# Fitting a minibinder to a bacterial DUF6980 protein

This site on a bacterial DUF6980 domain-containing protein poses a mixed chemical problem: exposed aromatic rings lie among carboxylates and arginines, near a glycine-containing loop. A binder has to cover greasy surface while accommodating the charges around it.

Target sequence: MHCCDAMDRHANVTCEDHEDPFDCPDALVQFSARFQEYGLIIHDGGRSSSIIDFCPWCGRRLPESQRDRWFDELERRGIDPWEDELPPEFEDDRWLKSDSAEPH

Starting minibinder, 92 residues: SKWKLIVIKKIKKVYKEAEKIINGEYKGKEEEEREKLLKKVMTLAELFIVEDSEYAIALEKLMMKIEAEKDKKKQIELMKAYLKLLYEALSQ

Modelled complex:
Amino acid sequence: MHCCDAMDRHANVTCEDHEDPFDCPDALVQFSARFQEYGLIIHDGGRSSSIIDFCPWCGRRLPESQRDRWFDELERRGIDPWEDELPPEFEDDRWLKSDSAEPH
Amino acid sequence: SKWKLIVIKKIKKVYKEAEKIINGEYKGKEEEEREKLLKKVMTLAELFIVEDSEYAIALEKLMMKIEAEKDKKKQIELMKAYLKLLYEALSQ
Repeated sequence: MHCCDAMDRHANVTCEDHEDPFDCPDALVQFSARFQEYGLIIHDGGRSSSIIDFCPWCGRRLPESQRDRWFDELERRGIDPWEDELPPEFEDDRWLKSDSAEPH
Repeated sequence: SKWKLIVIKKIKKVYKEAEKIINGEYKGKEEEEREKLLKKVMTLAELFIVEDSEYAIALEKLMMKIEAEKDKKKQIELMKAYLKLLYEALSQ
């Protein structure tokens, strides 16, 4: 669940014919489970968004983006996401849950 | 940001790979290398964020042209243009 009911609704909005929120004219938020990032969608014919750090409805600070850690974890495993087959857990938030790294 | 530096470094490498195909450096494997190049460009497209609307619109238009292009050599040139534009967008 996101930080509040309003964010939960907006981050999970679906159109009848579109699963991609960038293609859905009424969608305001794109949430990346892979990176744990929130963006306000700019419906400009491109795929631009403005990353937000606070919920526009409840005002709470949103979790920190995991984008840098995503690349760090792949590097730690010796995986090049462009040259190698990307492990399926790295396509969504499963890589955060299946982290088997042990302290060294 | 660290992710931008990683993506920019990969853009440069993939651009050089595209040039090698055009220059005939993969003789006998041009189609295989073009398919690999396309996959890498598509993967790059999934991993960046561009907040500038003009760049984002231009990048999306190029991607649509890449996906529709039937001429293999033209498709590689479109991918080079995409990579150059993405490099410019991320290097601001």

All structures and binding effects described here are computed rather than measured. Each step is compared with the parent, the best design so far. Target residues are always identified as such; all others belong to the binder.

Step 1. A56S is predicted to leave binding essentially unchanged. In helix 3, Ala56 rests against target Ser48. Serine keeps that contact and adds hydrogen bonds to the backbone of target Arg47 and Ser48, which may only repay the cost of desolvating its hydroxyl. Alanine stays.

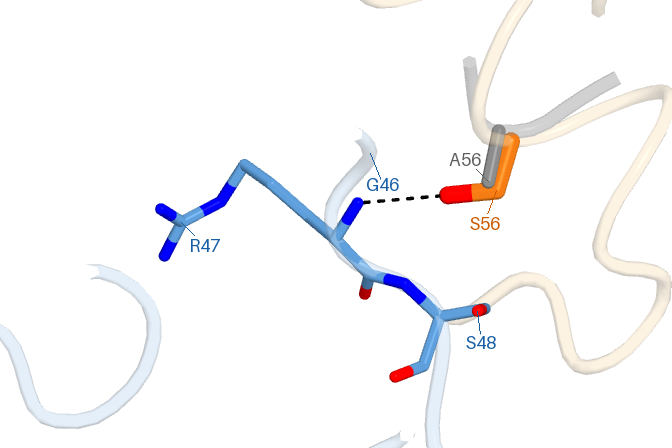
A56S beside target Gly46, Arg47 and Ser48, with the old side chain gray, the new one orange and target residues blue. Throughout, dashed lines are the polar contacts of just the one model drawn; some don't hold up in repeat predictions, and the text doesn't count them.

Step 2. I'd call K39E neutral for predicted binding. Neither lysine nor glutamate at this helix 2 position makes a lasting contact with the target, which probably explains why reversing the charge matters so little. The parent is retained.

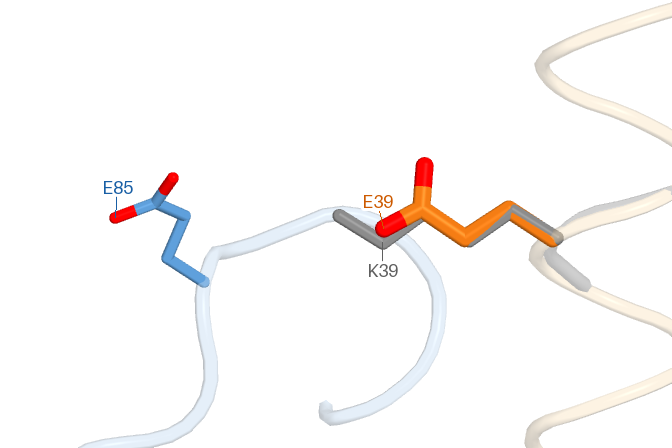
K39E, shown with target Glu85.

Step 3. For F48S, the predicted binding outlook is strongly positive. This loop residue only grazes target Arg67 before and after, although neighbouring Leu47 gains a contact with target Pro81. The direct contacts hardly explain so large a gain; perhaps a small polar residue lets the loop settle better than a bulky ring does. F48S is carried forward.

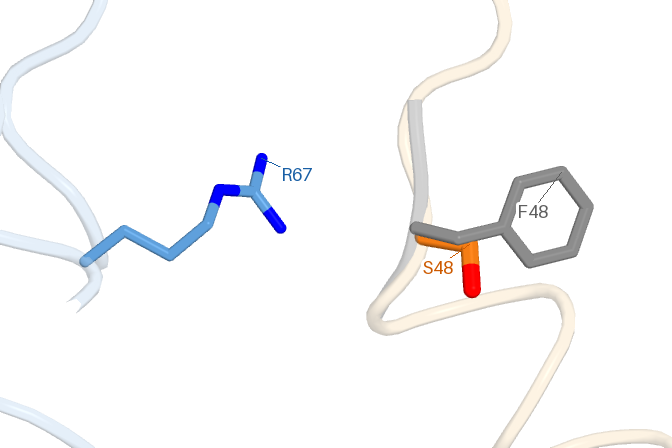
F48S, shown with target Arg67.

Step 4. With K40H and I57H in place, modelled binding is about the same as the parent's. In helix 2, His40 still lies against target Trp82 but trades lysine's salt bridge to target Glu83 for a hydrogen bond. In helix 3, His57 adds a hydrogen bond to the existing contact with target Asp44. Ile6 and Val7 lose target Trp82, so gains and losses may cancel. Neither mutation is kept.

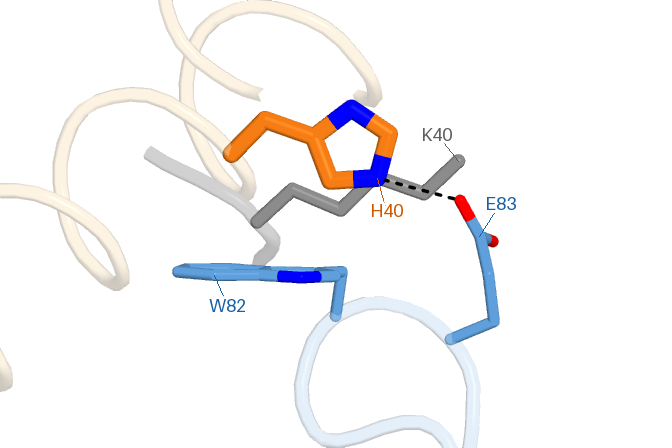
K40H beside target Trp82 and Glu83.

Step 5. S53I makes no appreciable difference to predicted binding. This helix 3 position exchanges a hydrogen bond to target Asp44 for nonpolar contact with target Ile42, while Ala56 and Ile57 lose their own contacts. It looks like an even trade, and the parent stands.

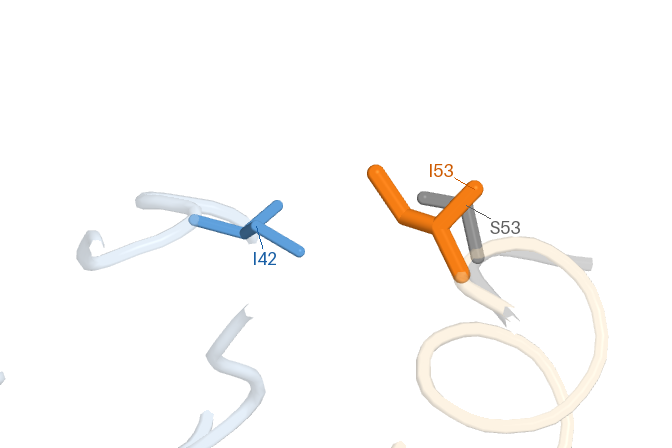
S53I near target Ile42, with the old binder superposed on the new pose.

Step 6. I'd call K40E with E60L a heavy loser for predicted binding. Lys40 lay against target Trp82 and paired with target Glu83; glutamate gives up both interactions and brings like charges together. In helix 3, Leu60 keeps contact with target Arg47 but loses target Gly46. Repulsion is a plausible cause, even though Lys36 picks up the salt bridge, but the mutations are not tested separately. Both are dropped.

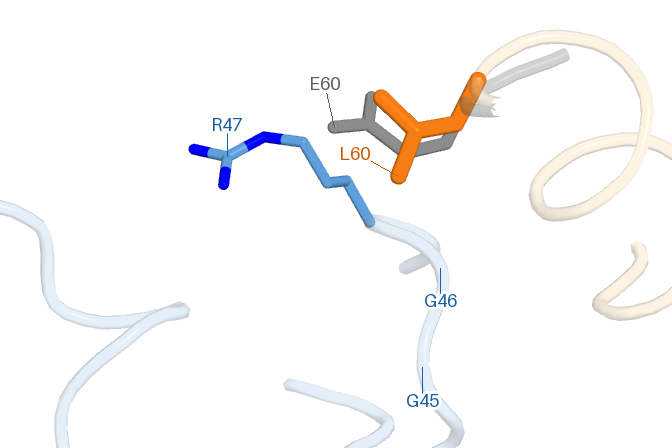
E60L beside target Gly45, Gly46 and Arg47.

Step 7. The binding outlook for K2R with I49H is likely positive. In helix 1, Arg2 preserves lysine's salt bridge to target Asp72 and adds a backbone hydrogen bond to target Asp68. In the loop, His49 sits against target Ile51 as isoleucine did. Trp3 gains packing against target Asp68, and Val7 against target Phe71, suggesting that a better-seated helix 1 outweighs two contacts lost from helix 3. The mutations share the credit, and both enter the parent.

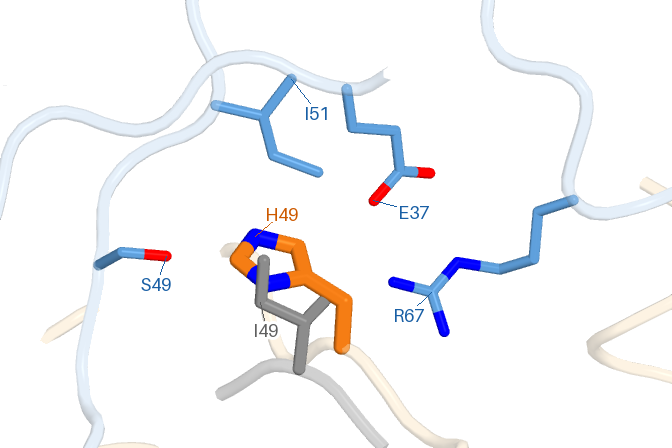
I49H among target Glu37, Ser49, Ile51 and Arg67.

Step 8. With L47I and S48N in place, computed binding is weaker than the parent's. At the end of helix 2, Leu47 nestles among target Trp70, Phe71 and Trp82. Isoleucine keeps those partners but exchanges target Arg34 and Pro81 for target Phe35. Asn48, like serine, only brushes target Arg67. Either beta branching at 47 or extra bulk at 48 could disturb the fit, and neither is kept.

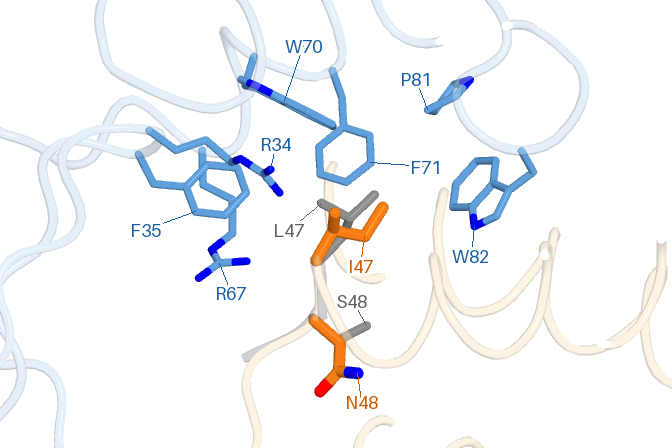
L47I and S48N with target Arg34, Phe35, Arg67, Trp70, Phe71, Pro81 and Trp82.

Step 9. V7E is predicted to weaken binding. From helix 1, Val7 touches target Phe71 and Trp82, whereas glutamate retains only the tryptophan, and hydrogen bonds around the binder's N terminus rearrange. A carboxylate is presumably a poor cover for aromatic surface surrounded by acids. Valine stays.

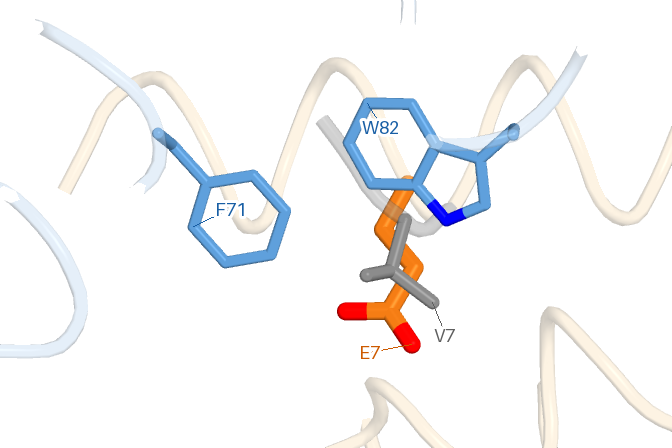
V7E beside target Phe71 and Trp82.

Step 10. I'd call E60D a winner for predicted binding. Glu60 lay along target Gly46 and Arg47; the shorter aspartate lies against target Asp44 and Gly46 and hydrogen-bonds to target Ser48. Elsewhere, Ile57 reaches target Ile42 and Arg2 pairs with target Glu75. The improved fit apparently outweighs having a like charge near target Asp44. E60D joins the parent.

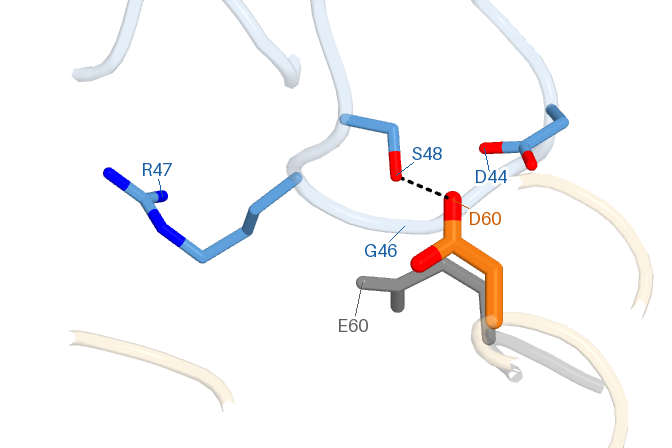
E60D with target Asp44, Gly46, Arg47 and Ser48.

Step 11. For R2W, the binding outlook is likely neutral. Tryptophan forfeits the salt bridges to target Asp72 and Glu75 but keeps the backbone hydrogen bond to target Asp68. Those ion pairs may be worth little in competition with water. Arginine remains.

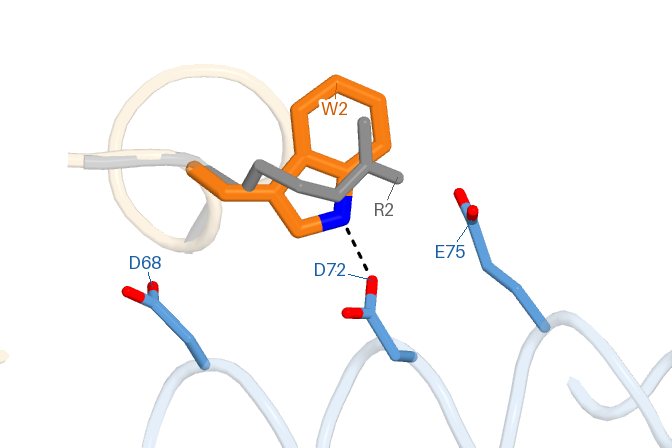
R2W with target Asp68, Asp72 and Glu75.

Step 12. With L44K and I57N in place, predicted binding is far weaker than the parent's. Position 44 in helix 2 still touches target Trp82, but now brings a charge to that contact. Asn57 abandons isoleucine's packing against target Ile42 for hydrogen bonds to target Asp44 and Ser48. Both changes make a greasy contact polar, and either could be costly. Both are discarded.

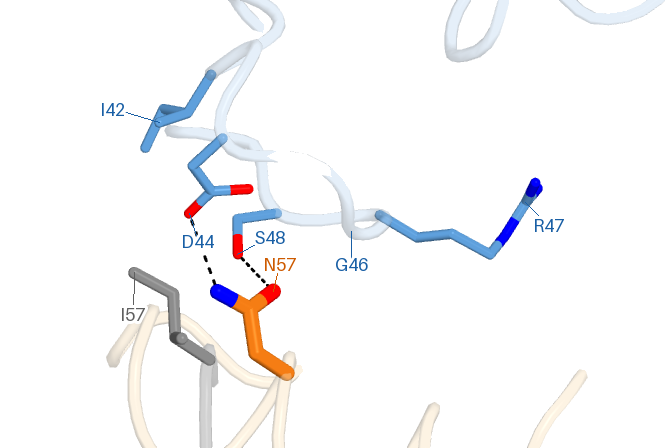
I57N with target Ile42, Asp44 and Ser48.

Step 13. T43I with L78I leaves modelled binding about where it was. In helix 2, isoleucine leans on target Trp82 just as Thr43 did, while position 78 in helix 4 has no persistent target contact in either form. The interface seems to gain nothing, and the parent stands.

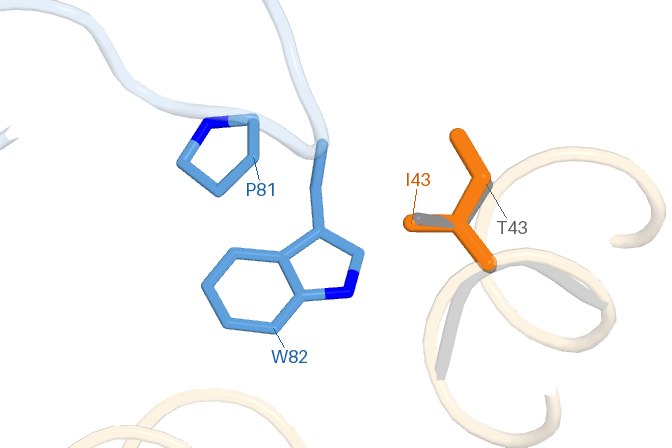
T43I beside target Pro81 and Trp82.

Step 14. I'd call K10Y with H49F a loser for predicted binding. In helix 1, Tyr10 stays against target Trp82 but replaces salt bridges to target Asp80 and Glu83 with a hydrogen bond to the latter. Phe49 keeps histidine's contact with target Ile51. Ile6, Val7 and Leu47 each lose a nonpolar contact, so one or both larger rings may unsettle the packing. Neither is kept.

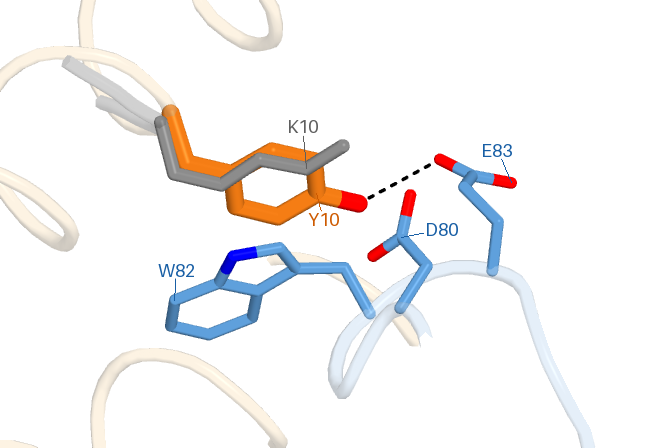
K10Y with target Asp80, Trp82 and Glu83.

Step 15. R2H has a neutral predicted binding outlook. Histidine replaces arginine's two salt bridges with a hydrogen bond to target Asp72, and the backbone bond to target Asp68 survives. As with tryptophan, positive charge here appears dispensable. The parent is unchanged.

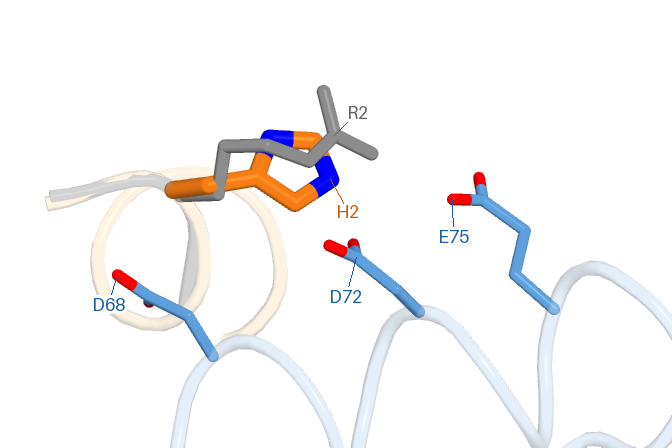
R2H with target Asp68, Asp72 and Glu75.

Step 16. With L47K in place, binding is expected to be weaker than the parent's. Lysine keeps the backbone hydrogen bond to target Arg67 and touches target Trp70 and Trp82, but loses target Phe71 and Pro81 and puts its charge near target Arg34. Poorer packing and repulsion probably both contribute. Leucine stays.

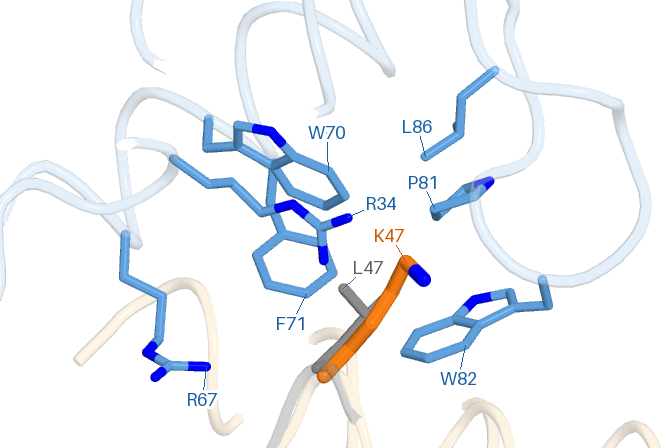
L47K among target Arg34, Arg67, Trp70, Phe71, Pro81 and Trp82.

Step 17. K10V leaves computed binding much the same. Valine still touches target Trp82 but cannot pair with target Asp80 or Glu83. Lys13 takes over the latter salt bridge, which may cushion the loss. The mutation is not carried forward.

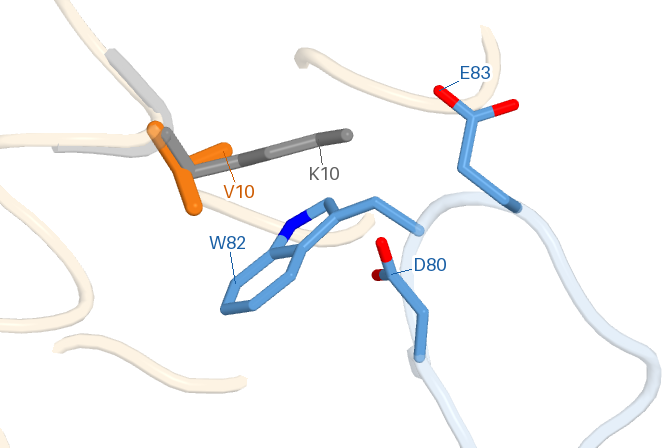
K10V with target Asp80, Trp82 and Glu83.

Step 18. I'd call K10A neutral for predicted binding. Even alanine reaches target Trp82, and although both salt bridges from position 10 go, Lys13 again pairs with target Glu83. Losing the lysine's charge therefore seems insufficient to explain step 14, leaving tyrosine itself or Phe49 as suspects. Lys10 remains.

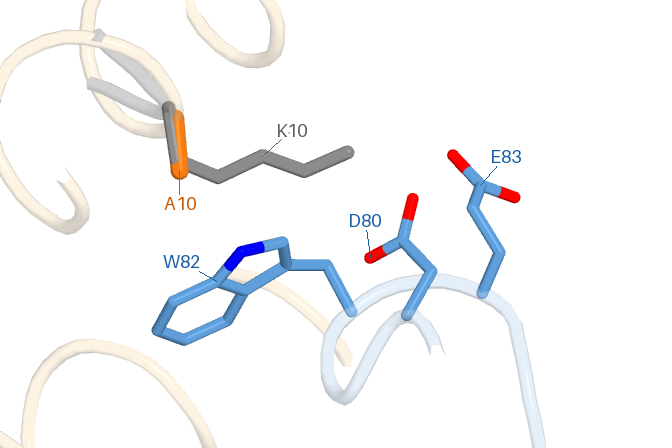
K10A with target Asp80, Trp82 and Glu83.

Step 19. For K40H alone, the binding outlook is likely neutral. The salt bridge to target Glu83 becomes a hydrogen bond, and the ring gains contact with target Trp82. As in step 4, a hydrogen-bonding partner seems sufficient here. The parent stands.

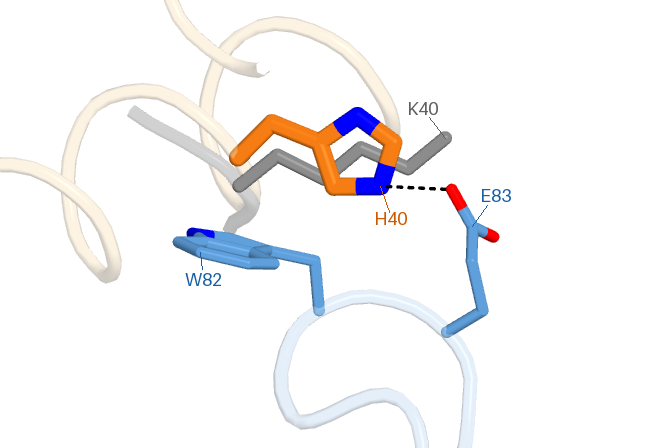
K40H beside target Trp82 and Glu83.

The best design comes from step 10 and carries K2R, F48S, I49H and E60D. It is predicted to bind far better than the start, with a confidently modelled interface.

Final sequence: SRWKLIVIKKIKKVYKEAEKIINGEYKGKEEEEREKLLKKVMTLAELSHVEDSEYAIALDKLMMKIEAEKDKKKQIELMKAYLKLLYEALSQ

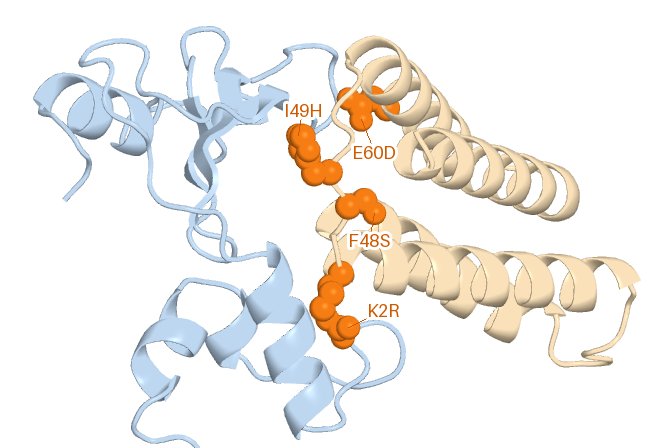
The final complex, with the target pale blue, the binder pale orange and side chains that differ from the start as orange spheres.

The predictions favor a nonpolar cover over target Trp70, Phe71 and Trp82, supplied by Trp3, Ile6, Val7, Leu44 and Leu47, with threonine or isoleucine at 43. They prefer a small serine at loop position 48 and a short, hydrogen-bonding aspartate at 60. His49 against target Ile51 and Ile57 against target Ile42 extend the interface, though neither contribution is isolated. Positions 2, 10 and 40 face target acids, yet each can give up its salt bridges at little predicted cost. The things to avoid are phenylalanine at 48 and charges against the aromatic patch, as with Glu7 and Lys47; paired mutations also cast suspicion on Glu40, Lys44 and Asn57.